The target was the nucleoid-associated protein MESMUL_09060 from Sutterellaceae.

Target sequence: MRGNINSLMAQAAKMQQNLQRLQSELANVEVTGEAGSGAVKVTMTCKYVCKQIQIDPSLYDEDRDMIEDLVTAAVNAALKEVERTTQERMKVATAGMPLPPGMRF

Starting minibinder sequence: SVKEEREKLIKEIEELREKLKDDEDLQKIFKIVDSIFDLPPKIMGDTEPMDKLIAPIAEFFIEKLTELAKELN

Co-folded model of the target and the binder:
Amino acid sequence: MRGNINSLMAQAAKMQQNLQRLQSELANVEVTGEAGSGAVKVTMTCKYVCKQIQIDPSLYDEDRDMIEDLVTAAVNAALKEVERTTQERMKVATAGMPLPPGMRF
Amino acid sequence: SVKEEREKLIKEIEELREKLKDDEDLQKIFKIVDSIFDLPPKIMGDTEPMDKLIAPIAEFFIEKLTELAKELN
């Protein structure tokens, strides 16, 4: 009885530590979303800090509405990349845990 | 939905917490489990990626705590 509780407490503490470490690391993981065949690129951390927006100079000859639409699309693409990257990192961070059969990420 | 699954898991944990409330060591485990659910959400409120990771972990602890509840009761 006491050994089972101590083992469970150790497993809980290790999981908490692993997930807290993952959260810290995501602040430094960067992804890029693109639109317009790469004419607009948005770089963002997995904690949603926008680091850079790059707009190809050729777009400055286009209508403002087109530029705004491409930036919007690039931002949304970057957000999808954050989601994908976050899920991959979470899967790696939990790979060594003893989960019941049929439980997976 | 993922939100409904999260709420179901929280309810199951609360039921076990009440059954096991007199064991101080188990209450420490419950505090750790609670902190897993409180890992920082996204600034915009979308927790779905974290919830998909948390659900199997919560189910593992619910299973183990359910076994302990049967032995103590």
């Amino acid at each position: 009885m006491r050994g089972n509780i101590n083992s469970l407490m150790a497993q809980a503490a290790k999981m908490q530590q692993n997930l807290q470490r993952l959260q810290s690391e995501l602040a430094n993981v960067e992804v890029t979303g693109e639109a317009g065949s790469g004419a607009v690129k948005v770089t963002m951390t997995c904690k949603y800090v926008c680091k850079q927006i790059q707009i190809d100079p050729s777009l400055y000859d286009e209508d403002r509405d087109m530029i705004e639409d491409l930036v919007t699309a690039a931002v949304n693409a970057a957000l999808k990349e954050v989601e994908r990257t976050t899920q991959e990192r979470m899967k790696v961070a939990t790979a060594g845990m003893p989960l019941p059969p049929g439980m997976r990420f | 939905s993922v939100k409904e699954e999260r709420e179901k898991l929280i309810k199951e944990i609360e039921e076990l917490r009440e059954k096991l409330k007199d064991d101080e060591d188990l209450q420490k485990i419950f505090k750790i489990v609670d902190s897993i659910f409180d890992l920082p959400p996204k600034i915009m409120g979308d927790t779905e990626p974290m919830d998909k990771l948390i659900a199997p972990i919560a189910e593992f602890f619910i299973e183990k705590l359910t076994e302990l509840a049967k032995e103590l009761n």

All structures and binding outcomes here were computed rather than measured, and only experiments could confirm them.

Trial 1 made the change L39Y in helix 2 of the binder, where the leucine lay against target L19 and Q20. The variant ranked about level with the starting design, which remained the running best. The tyrosine rested on target Q23 instead, and binder F60 picked up target L99, so the new contacts may have offset the lost ones.

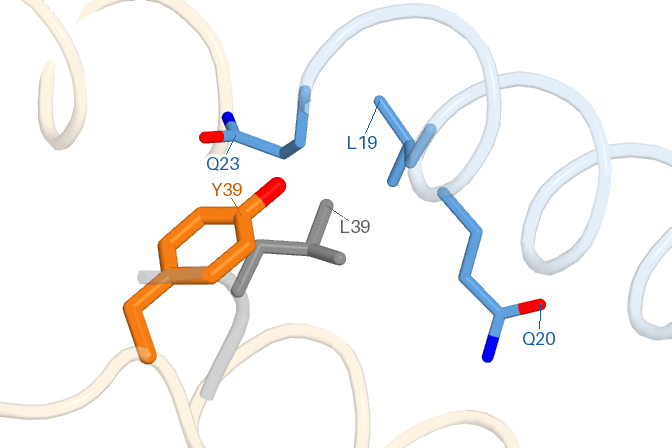
L39Y is shown with the old side chain in gray, the new one in orange, and target L19, Q20 and Q23 in blue. Here and below, any dashes link polar atoms that lie close in one sampled model; the discussion ignores those that don't recur across predictions.

Trial 2 tested K42Y, at a helix 2 lysine that only grazed target Y48. The modelled interaction was essentially unchanged, and the lysine was kept. The tyrosine likewise just brushed Y48, suggesting that this position was too peripheral for a ring to help.

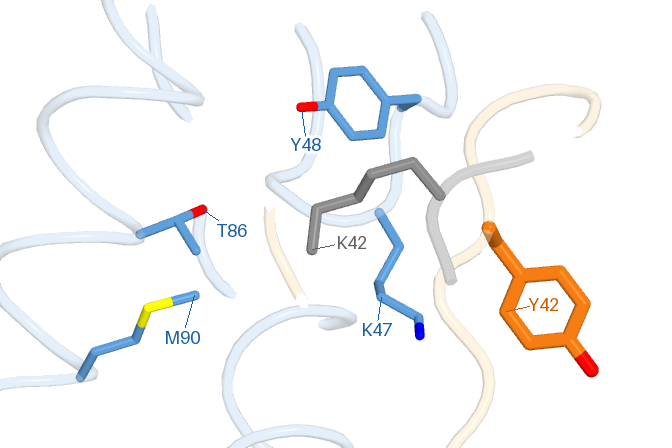
K42Y is shown with target K47, Y48, T86 and M90.

Trial 3 introduced I43Y+K52Y. Binder I43, in helix 2, had faint contact with target Y48, as did binder K52, in helix 3, with target F105. The pair scored much like the running best and was set aside. Binder Y43 packed against target Y48, binder Y52 hydrogen-bonded to target Q87, and binder F61 reached target M15. These added contacts did not explain the flat result.

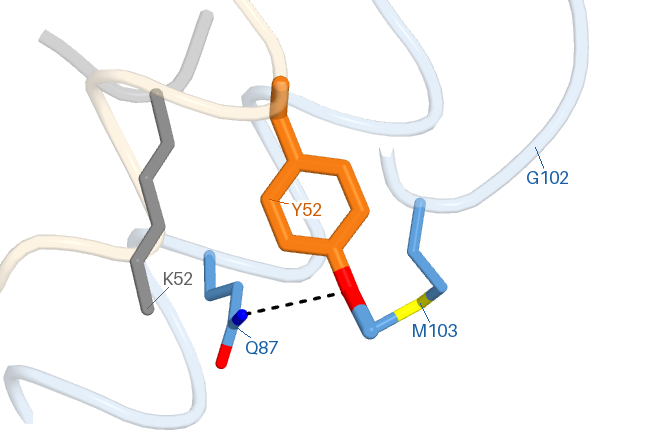
K52Y is shown with target Q87, G102 and M103.

In trial 4, L72V shortened a helix 3 side chain that touched target M1. Predicted binding hardly moved, so the leucine stayed. The valine had no lasting target contact, and binder L53 and P56 let go of target F105. Contacts with the two ends of the target chain apparently mattered little.

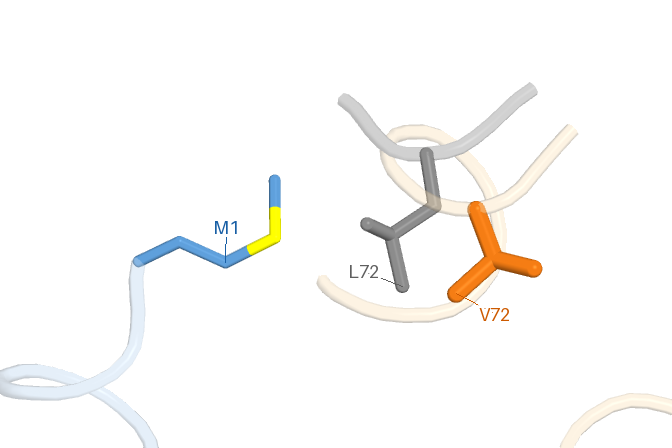
L72V is shown with target M1.

Trial 5 tried L39A, trimming the leucine that met target L19 and Q20. It ranked alongside the running best and was not adopted. The alanine's backbone formed a hydrogen bond with target Q23. Since both a ring and a methyl group were tolerated, size seemed unimportant here.

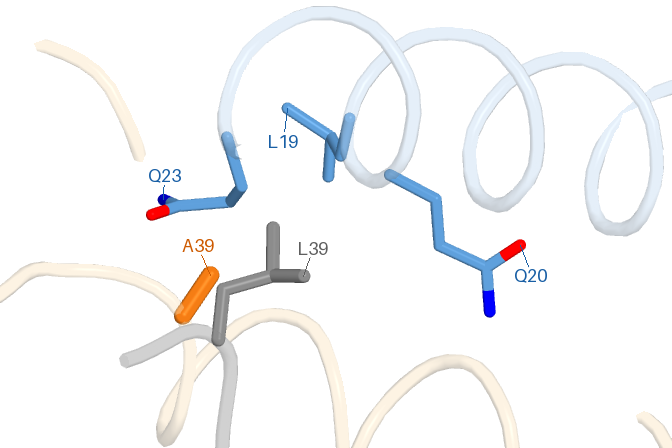
L39A is shown with target L19, Q20 and Q23.

Trial 6 applied I36N+E59G, where binder I36 in helix 2 contacted target L19 and binder E59 in helix 3 contacted target M103. The design scored far below the running best and was dropped. No reliable bound structure emerged. A polar amide in a hydrophobic contact or a flexible glycine within a helix could each have been costly, but their effects were not separated.

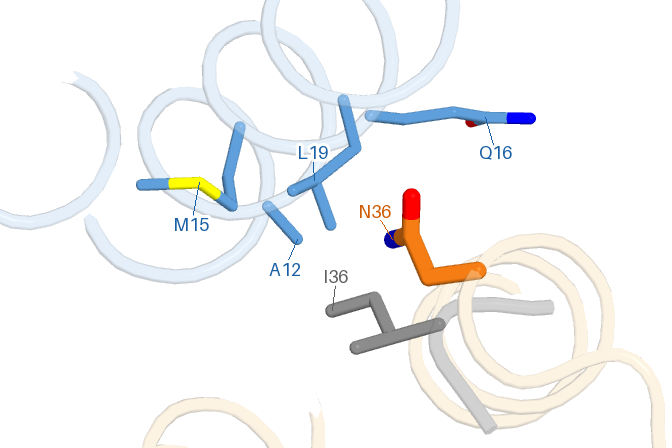
I36N is shown with target A12, M15, Q16 and L19.

Trial 7, I36V+F61L, altered the same isoleucine beside target L19 and a helix 3 phenylalanine lying on target L8 and A12. The pair was predicted to diminish binding sharply and was discarded. Its placement on the target was too uncertain to assign contacts. Both replacements were hydrophobic but smaller, so one or both may have left the interface underfilled.

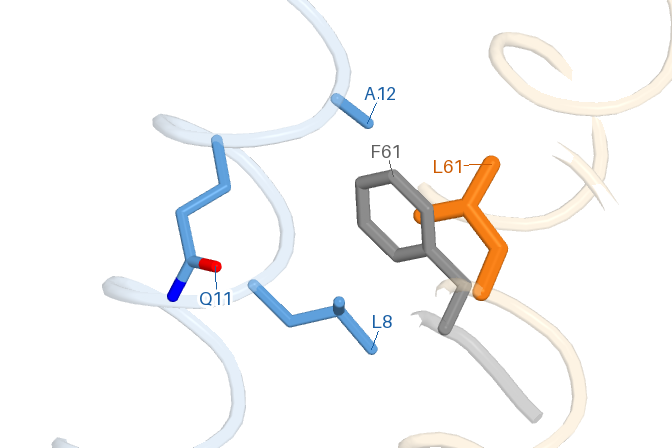
F61L is shown with target L8, Q11 and A12.

Trial 8 made P49A near the start of helix 3, where the proline only skimmed target E83 and Q87. The modelled interaction got much stronger, and this design became the running best. The alanine settled against target Q87, while binder S35 gained packing with target Q16, and binder I36 with target A12 and Q16. Proline restricts the backbone and lacks an amide hydrogen, so replacing it may have let the helices seat more closely, with effects well beyond the changed residue.

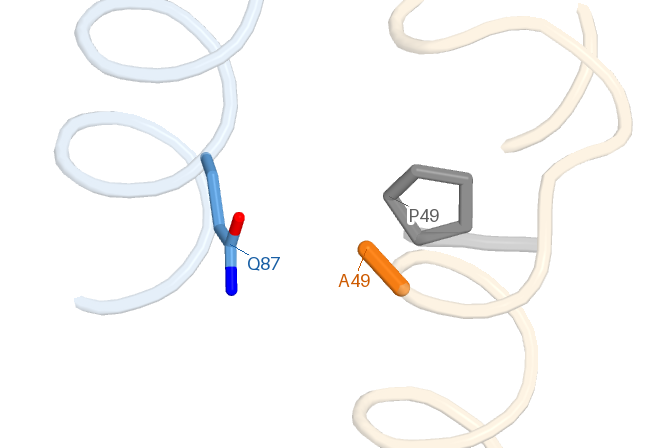
P49A is shown with target Q87, with the old binder overlaid on the new pose.

Trial 9 added I57M+F61I to the P49A design. In helix 3, binder I57 touched target M15 and T94, and binder F61 now touched target L8, A12 and M97. The variant ranked lower and was not kept. Methionine retained both partners, but binder I61 made no stable contact, binder F60 lost target L8, and binder I43 lost target L26. Poorer hydrophobic packing was a plausible cause, though neither change was tested alone.

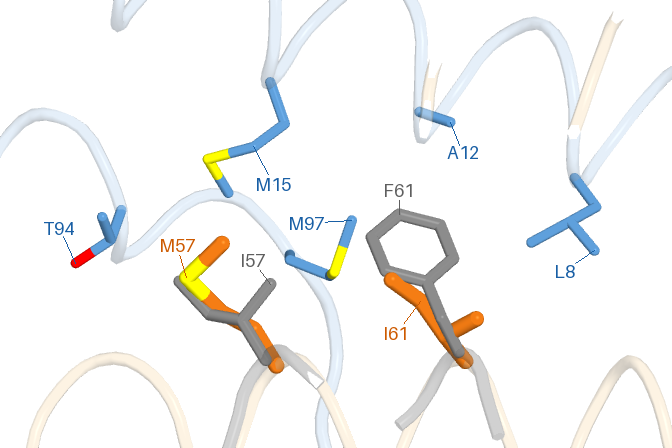
I57M+F61I is shown with target L8, A12, M15, T94 and M97.

Trial 10 examined L68V, at a helix 3 leucine resting on target I5. It scored on a par with the running best, which stayed in place. The valine still reached I5, so a shorter hydrophobic side chain appeared sufficient.

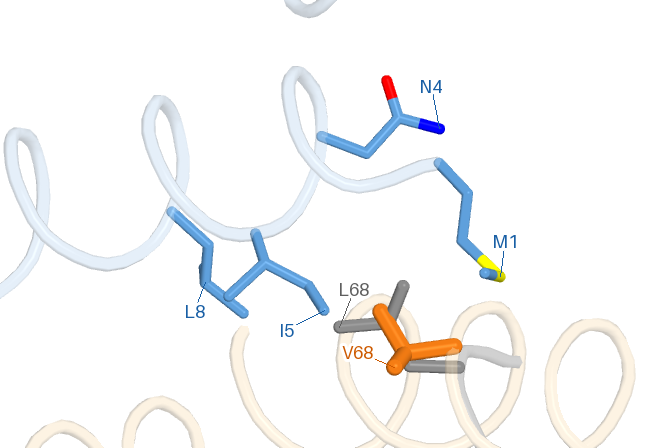
L68V is shown with target M1, N4, I5 and L8.

In trial 11, D25N replaced a helix 2 aspartate that formed a salt bridge with target R2. Predicted binding held steady, and the change was not carried forward. The neutral asparagine only brushed target I5 and M9. Binder D23 also lost its salt bridge to R2, and binder I43 parted from target L26. The charge pairs probably contributed little, as often happens where water competes for them.

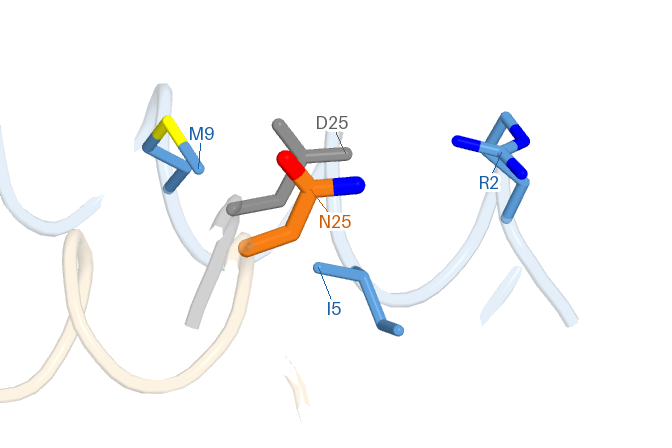
D25N is shown with target R2, I5 and M9.

Trial 12 tested D23E+F60I. Binder D23, in a loop, paired with target R2, while binder F60, in helix 3, lay against target L8 and M97. The design ranked far lower than the running best and was rejected. The glutamate found no steady partner, the isoleucine shifted to target L99 and P100, and binder L72 left target M1. Losing the salt bridge had been tolerated in trial 11, so disturbed packing seemed the likelier explanation, although neither change was isolated.

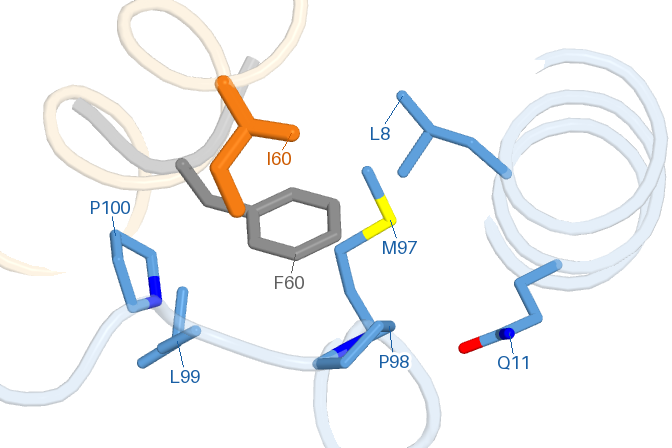
F60I is shown with target L8, Q11 and M97 through P100.

Trial 13 made M44N at the end of helix 2, where the methionine nestled against target Q87 and M90. The modelled interaction got much weaker, so the methionine was retained. The asparagine made no lasting target contact. Binder E59 gained target M103, but binder S35, I36 and P40 lost packing with target Q16, A12 and L19, respectively. The long, nonpolar methionine probably anchored this helix in a way that a short amide could not.

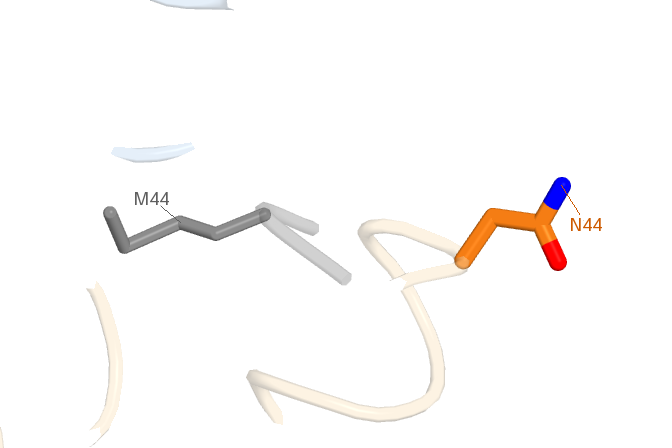
M44N is shown with the old binder overlaid on the new pose and no target residue near enough to draw.

Trial 14, L39M, revisited the leucine on target L19 and Q20. The ranking was about the same, leaving the running best as it was. Methionine kept both partners and added target Q16, while binder P40 lost target L19 and binder I43 lost target L19 and L22. As with tyrosine and alanine, this position seemed to accept a different side chain without benefiting from it.

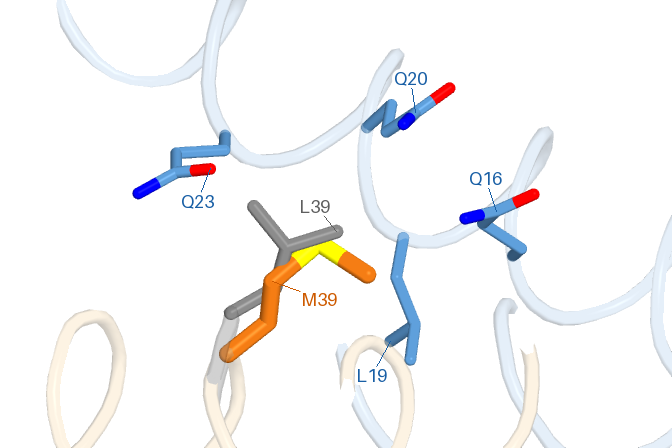
L39M is shown with target Q16, L19, Q20 and Q23.

Trial 15 introduced M44I+F61Y, changing the methionine on target Q87 and M90 and the phenylalanine on target L8, A12 and M97. It scored below the running best and went no further. The isoleucine touched target T86 and M90, and the tyrosine kept target L8 and A12 while hydrogen-bonding to target Q11. Binder L65 lost target L8. The branched isoleucine or the added hydroxyl may have fitted less well, at a cost that the hydrogen bond did not repay.

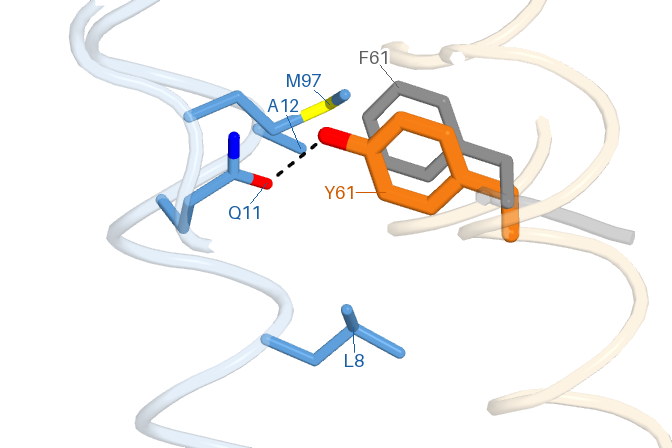
F61Y is shown with target L8, Q11, A12 and M97.

Trial 16 applied P40I+I57V. Binder P40 in helix 2 contacted target L19 and M90, and binder I57 contacted target M15 and T94. The pair was predicted to boost binding and became the running best. Binder I40 kept only M90, binder V57 kept both partners, and binder I43 lost target L22 and L26. The contacts did not explain the gain, which might have reflected a more relaxed backbone, a better fit for valine, or both.

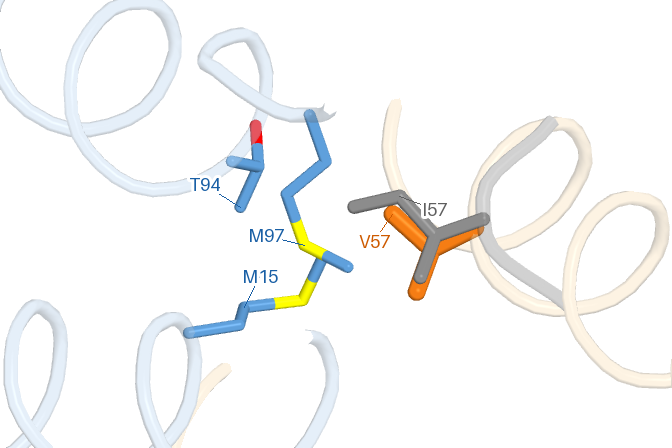
I57V is shown with target M15, T94 and M97.

The best design overall carried P40I+P49A+I57V. It ranked far higher than the start, and its interface was predicted with confidence.

Final sequence: SVKEEREKLIKEIEELREKLKDDEDLQKIFKIVDSIFDLIPKIMGDTEAMDKLIAPVAEFFIEKLTELAKELN

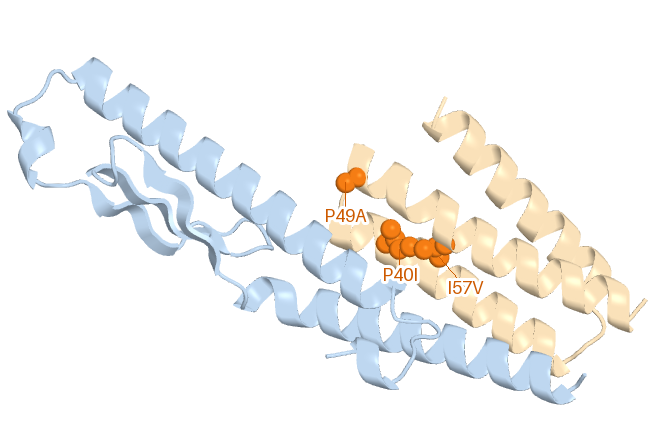
The final complex is shown with the target in pale blue, the binder in pale orange, and the side chains changed by P40I+P49A+I57V as orange spheres.

The predictions favored a continuous hydrophobic face on binder helices 2 and 3. Binder I29, I32, I36, F60 and F61 covered the target helix from L8 to L19, while binder I40, M44, A49, L53 and V57 met target Q87, M90 and T94. The clearest preferences, each from a single change, were alanine over proline at binder position 49 and a long, nonpolar methionine over asparagine at 44. Isoleucine at 40 and valine at 57 were favored as a pair.

The predictions also supported keeping isoleucine at binder position 36 and phenylalanine at 60 and 61, though that evidence came only from paired changes. They argued against smaller or more polar side chains at those sites and at 44. Binder positions 39, 42, 68 and 72 tolerated the replacements tried, and the salt bridges to target R2 appeared dispensable. Extra tyrosines and hydrogen bonds brought no predicted advantage over a backbone that seated well-fitting nonpolar side chains against the target's helices.